Q: A tryptophan, the largest of the side chains, sits on one of the strands that form this binding site. The target is a bacterial DUF6984 domain-containing protein, with this sequence: MKNRRPTVQELSLIEFLVANAFVKIKDNWNGKLLVKPMSDGDMGSLCLCTDDRVSEEKRFFGKIASECKFVDKDGVVVIASLIIDTDGNLFELDIWKTNFEKLIEIPLTFEYLT

The binder is a 121-residue nanobody, which starts as: QVQLVESGGGLVQAGDSLRLSCAASGLTFDGYYLGWFRQAPGREREFVASISLNGDITYGTDSVKGRFAISRDNAKNTMYLQMNSLKPEDTAVYYCAAGGPGPNADKWRYWGQGTQVTVSS

How do the two meet?

A: Every structure and outcome here comes from a computer model, and none is confirmed by experiment. Numbering runs sequentially along each chain, not by an antibody scheme.

In the binder's CDR1, G31 forms a backbone hydrogen bond with target I64, Y32 lies against target F61 and G62, and Y33 reaches target I64 and E67. CDR2 touches target I64, W96 and T114. In CDR3, P101 and P103 rest on that tryptophan, target W96, while K107 pairs with target D40 and D94, and R109 with target E92. This is the first baseline, and a design replaces it only by ranking higher.

Q: What does G99R do in the binder's CDR3?

A: It is predicted to destabilize the complex severely. G99 only grazes target F61 and I64, and with arginine the model cannot place the binder reliably. There is probably no room for a long, charged side chain.

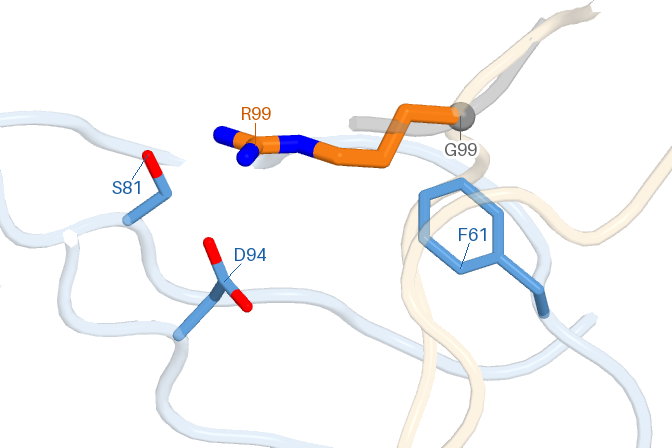
G99R is overlaid on the baseline pose near target F61, S81 and D94, with the old side chain gray, the new one orange and target residues blue. Only one of the repeated predictions is pictured each time, with dashes for its possible hydrogen bonds; the discussion ignores those that don't recur across predictions.

Q: And I57L, in CDR2?

A: Computed binding is about the same. Neither isomer makes a lasting contact with the target, so moving the branch point seems to matter little. The baseline keeps I57.

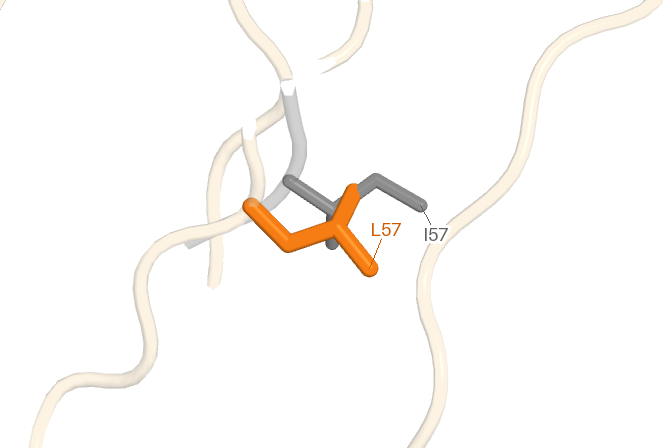
I57L is shown with no target residue near enough to draw.

Q: What about Y33W/N54L/G100L, one mutation in each CDR?

A: That design ranks lower. In the baseline, Y33 hydrogen-bonds to target E67, N54 bonds to the backbone of target T114, and G100 brushes target F61 and D94. The mutant has no dependable pose, and the loss cannot be assigned to any one mutation.

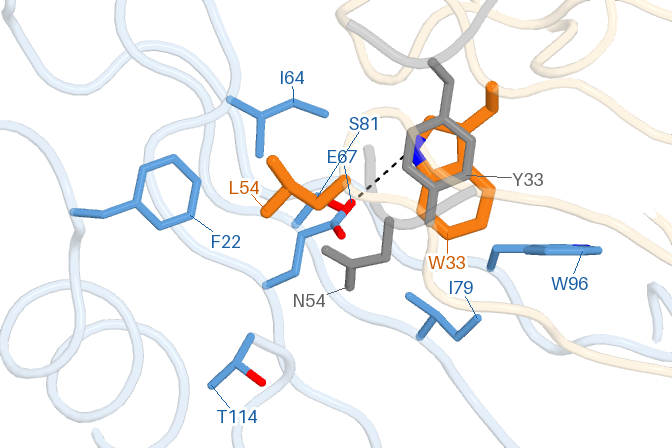
Y33W and N54L appear among target residues including I64, E67, W96 and T114.

Q: How does Y110M fare, at the end of CDR3?

A: It ranks level with the baseline. Y110 hydrogen-bonds to the backbone of target F61, whereas methionine holds no steady contact, so that bond appears dispensable.

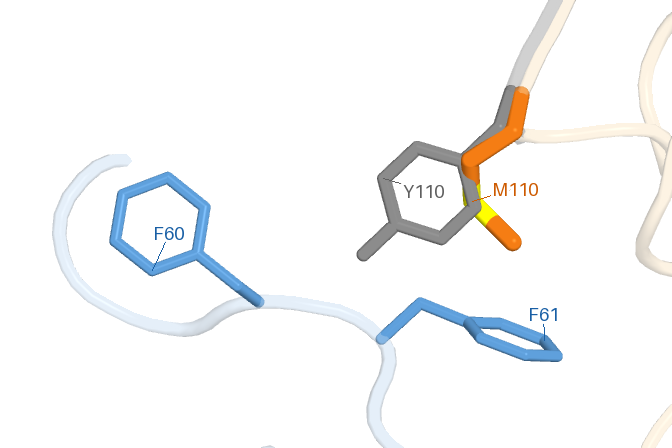
Y110M is shown beside target F60 and F61.

Q: What happens with Y32G in CDR1?

A: Computed binding goes down. Glycine removes the ring that lies on target F61 and G62, along with the hydrogen bond to the G62 backbone, and the binder's placement becomes uncertain. Lost packing, the lost bond or a floppier loop could each contribute.

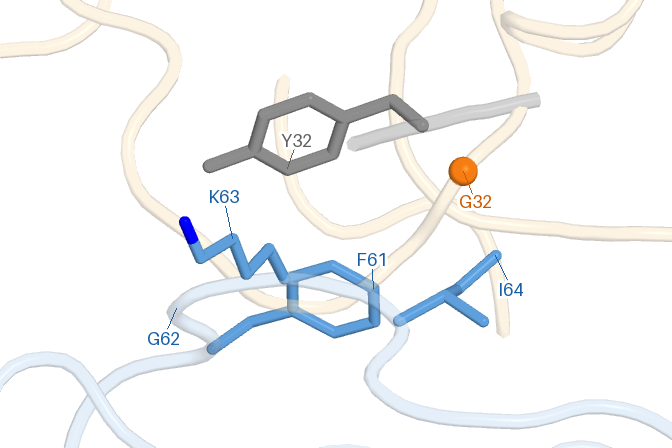
Y32G is overlaid on the baseline pose beside target F61, G62, K63 and I64.

Q: And next door, Y33N?

A: By the model, this design is far less likely to bind. Y33 presses against target I64 and E67 and hydrogen-bonds to the latter, while the mutant finds no convincing pose. Asparagine can also donate a hydrogen bond, but probably lacks the reach and surface of a ring.

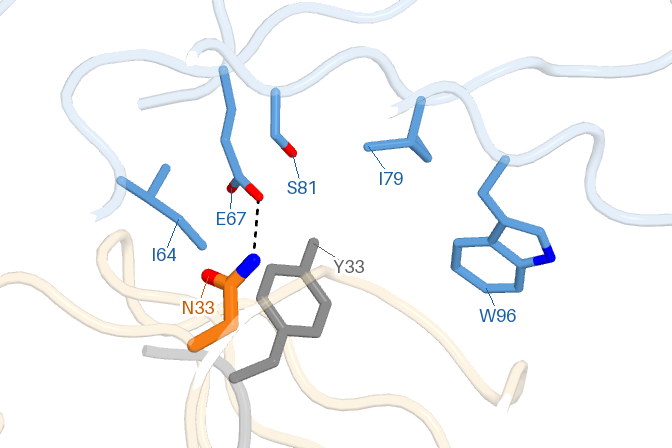
Y33N is shown with target I64, E67, I79, S81 and W96.

Q: What does Y32F do?

A: It is predicted to stabilize the complex, and it becomes the baseline. F32 still lies on target F61, although the contact and hydrogen bond with target G62 are gone. Taken with Y32G, this suggests that the ring is the useful part. The contacts do not show why dropping the hydroxyl helps.

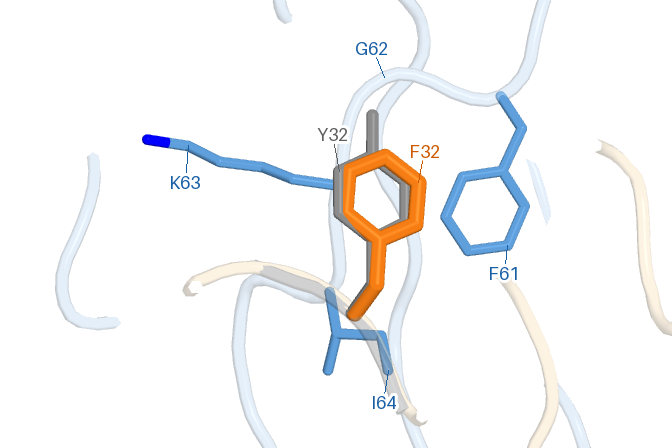
Y32F appears alongside target F61, G62, K63 and I64.

Q: With F32 in place, what about P101H in CDR3?

A: It ranks lower. Proline fits against target S81, D94 and W96. Histidine keeps the latter two and adds a hydrogen bond to D94, but loses S81, and binder Y110 lets go of the target F61 backbone. Proline's compact, rigid ring may be worth more than the new bond.

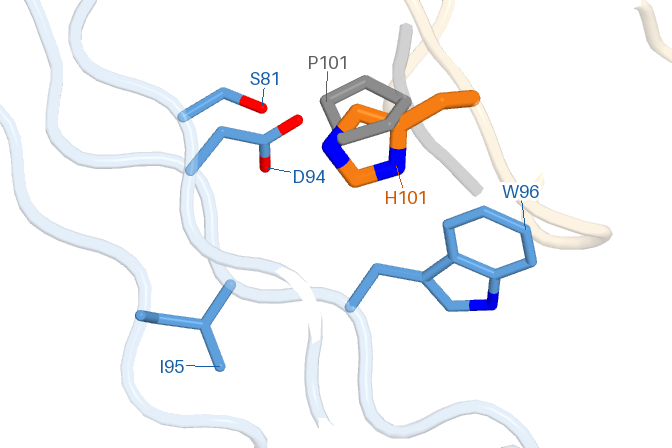
P101H is shown with target S81, D94, I95 and W96.

Q: How about N54T in CDR2?

A: Predicted stability is essentially unchanged. The hydrogen bond to the backbone of target T114 gives way to a faint touch on target L113, while binder Y110 gains packing on target F61. That bond does not look essential, though the baseline retains N54.

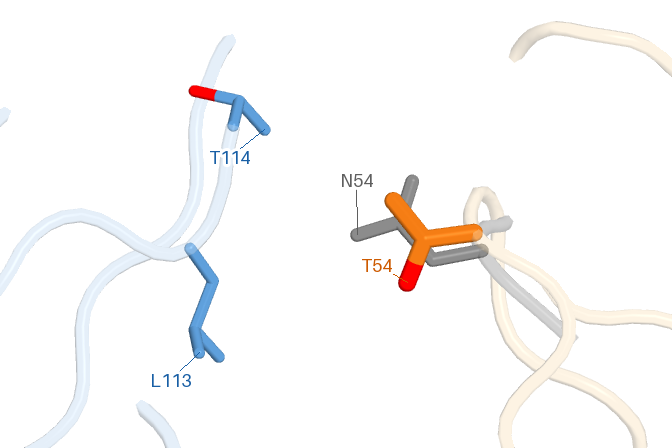
N54T is shown near target L113 and T114.

Q: And Y110W?

A: Computed binding falls. Tryptophan trades the hydrogen bond to the target F61 backbone for packing on that residue, and binder F32 gains contact with target G62 and K63. These changes do not explain the drop, since methionine loses the same bond at no apparent cost.

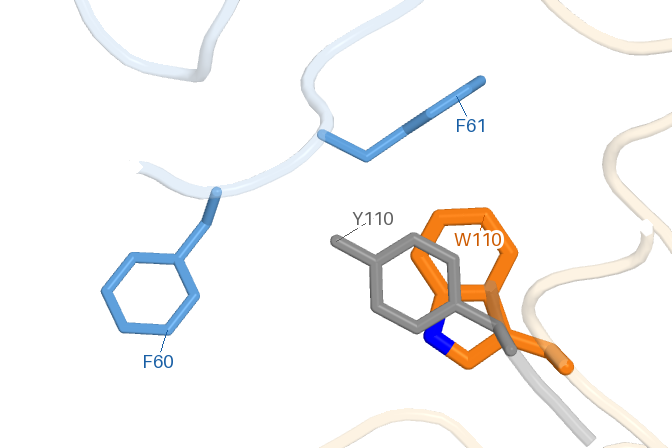
Y110W appears next to target F60 and F61.

Q: What comes of P103F in CDR3?

A: The design is about as likely to bind as the baseline, by the model. Proline touches target W96 and F100, while phenylalanine touches only F100. The larger ring may make up for the missing contact, but it brings no net gain.

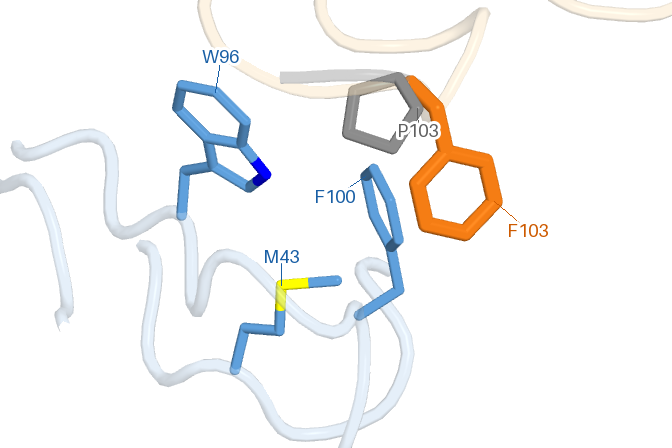
P103F is shown with target M43, W96 and F100.

Q: What about R109L, further along that loop?

A: Computed binding drops steeply. Arginine lies along target F61 and forms a salt bridge with target E92, and with leucine no trustworthy pose emerges. Leucine offers hydrophobic surface without the length or charge, which this spot probably needs.

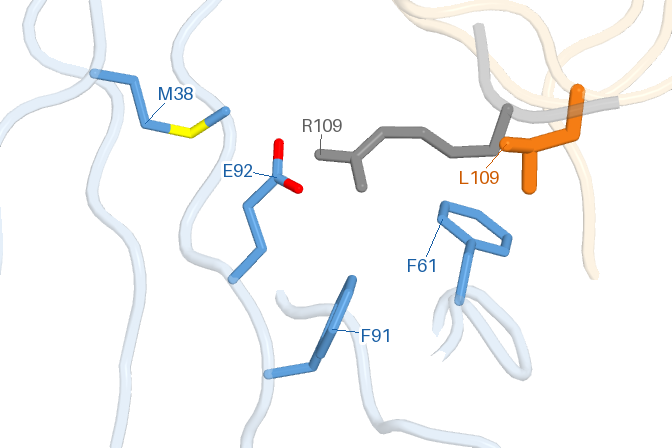
R109L appears with target M38, F61, F91 and E92.

Q: And the charge reversal K107E?

A: It is predicted to destabilize the complex. In this baseline, K107 hydrogen-bonds to target S45 and the backbone of target I95. Glutamate instead puts a negative charge near target D40 and D94, so repulsion is the likely cause.

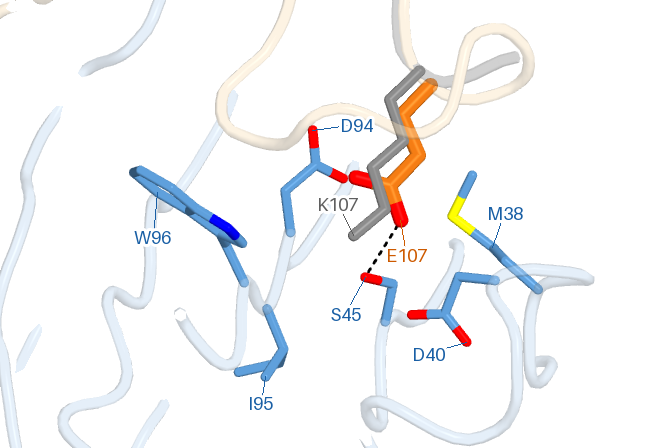
K107E is shown among target residues including D40, S45, D94 and I95.

Q: How does T58S/P101I/Y110N do?

A: It ranks far lower. The baseline has T58 on target W96, P101 on target S81, D94 and W96, and Y110 bonded to the target F61 backbone, whereas the mutant cannot be docked with confidence. The P101H result makes losing the proline a suspect, but this design does not isolate it.

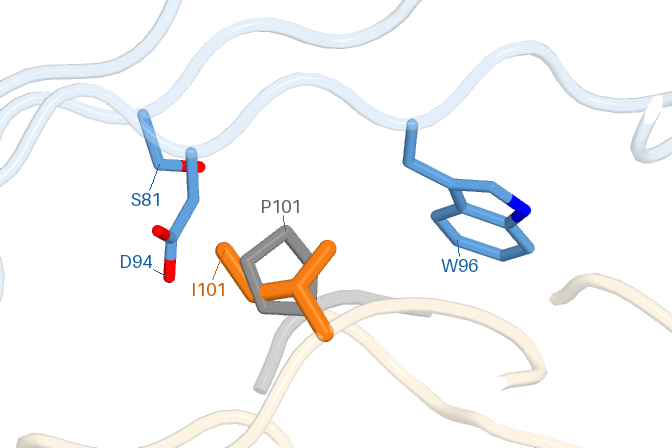
P101I is shown beside target S81, D94 and W96.

Q: What does P103V do?

A: Computed binding holds roughly steady. Like phenylalanine, valine keeps target F100 and gives up target W96, and here binder T58 loses W96 too. The position seems to accept hydrophobic side chains of quite different sizes. P103 stays.

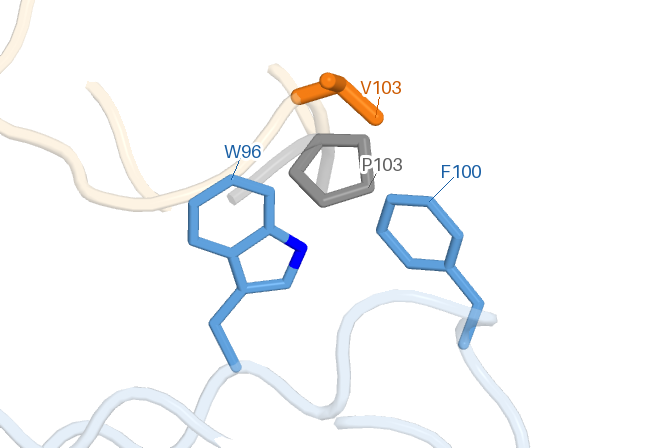
P103V appears with target W96 and F100.

Q: And L53P in CDR2?

A: The model makes this design much less likely to bind. Both leucine and proline touch target I64, so the contacts offer no explanation. Proline restricts the backbone and removes an amide hydrogen, which might distort the loop.

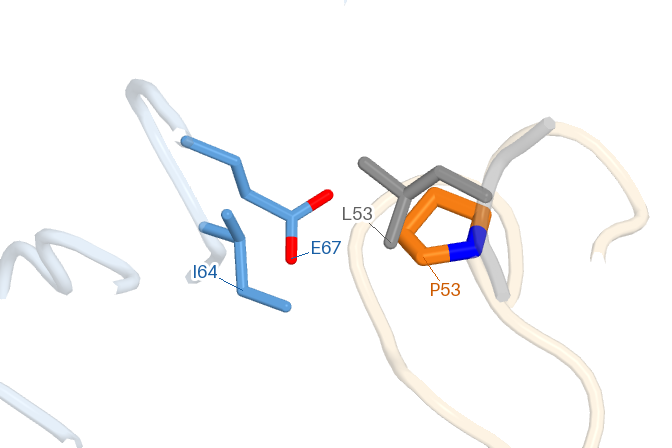
L53P is shown near target I64 and E67.

Q: What about Y33W/I57L/G100L?

A: Computed binding goes up, and all three mutations enter the baseline. W33 keeps the hydrogen bond and packing with target E67, and trades target I64 for W96. Where binder G100 only skims the surface, L100 nestles against target F61, I64, I83 and D94. L57 has no steady contact.

Elsewhere, binder F32 gains target K63 and binder L53 gains target F22. Binder T58 loses target W96, P101 loses target D94, and K107 loses its bond to target S45.

Filling a largely hydrophobic patch with L100 is a plausible benefit, but no mutation is tested alone here. Y33W and G100L also occur in the earlier, lower-ranking triple, which has N54L and lacks both Y32F and I57L, so the accompanying residues appear to matter.

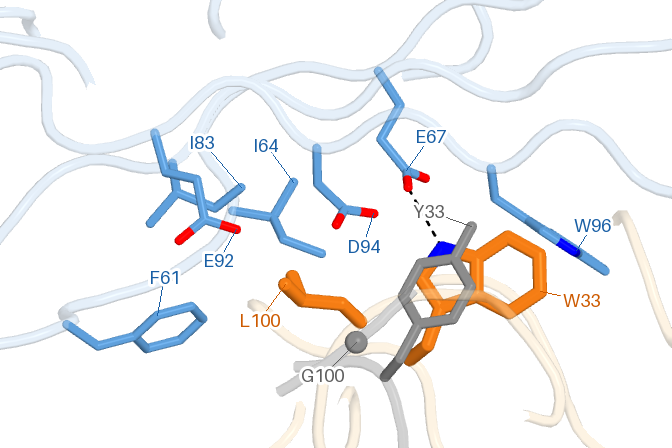
Y33W and G100L appear among target residues including F61, I64, E67, I83, D94 and W96.

Q: On that baseline, what does W108Y do in CDR3?

A: It ranks higher and is carried forward. Neither residue makes a persistent contact with the target, and the one gain is elsewhere, between binder L53 and target E67. An indirect effect on loop shape is possible, but the contacts leave the cause open.

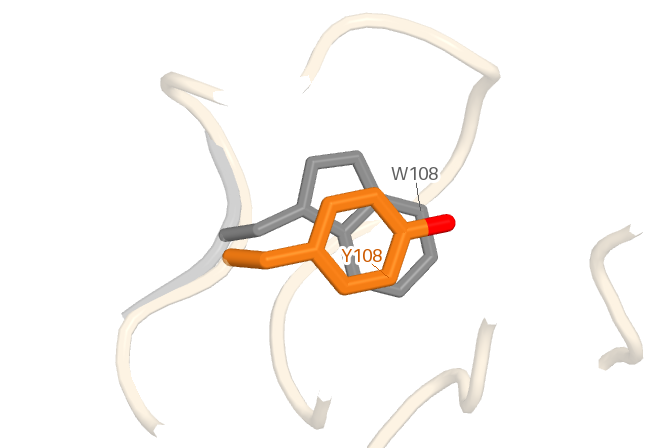
W108Y is shown with no target residue within drawing range.

Q: Which design is best overall?

A: It is Y32F/Y33W/I57L/G100L/W108Y, which ranks far above the start and has a confidently predicted interface. Its sequence is: QVQLVESGGGLVQAGDSLRLSCAASGLTFDGFWLGWFRQAPGREREFVASISLNGDLTYGTDSVKGRFAISRDNAKNTMYLQMNSLKPEDTAVYYCAAGLPGPNADKYRYWGQGTQVTVSS

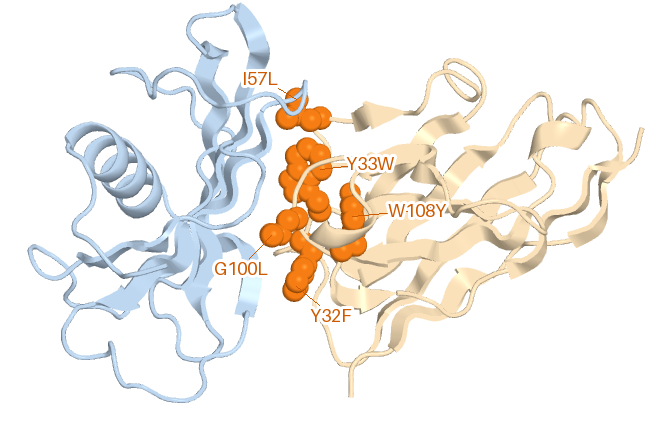
The whole final complex is shown with the target pale blue, the binder pale orange and the side chains that differ from the start as orange spheres.

Q: So what does this target want from a binder?

A: The predictions favor hydrophobic cover over target F61, I64 and W96, with polar partners for the nearby acids. In the best design, that means a phenyl ring at binder position 32 on target F61, a large hydrogen-bonding ring at 33 between target E67 and W96, leucines at 53 and 100 against target I64, and proline at 101 on target W96. Binder G31 holds the backbone of target I64. Positive charges are favored at binder 107 and 109, opposite target D94 and E92.

The model is more tolerant of the hydrophobic swaps at binder 57 and 103, threonine at 54 and methionine at 110, and it prefers tyrosine to tryptophan at 108. It disfavors arginine at 99, proline at 53, histidine at 101 and tryptophan at 110, as well as stripping the rings from 32 and 33 or the positive charges from 107 and 109.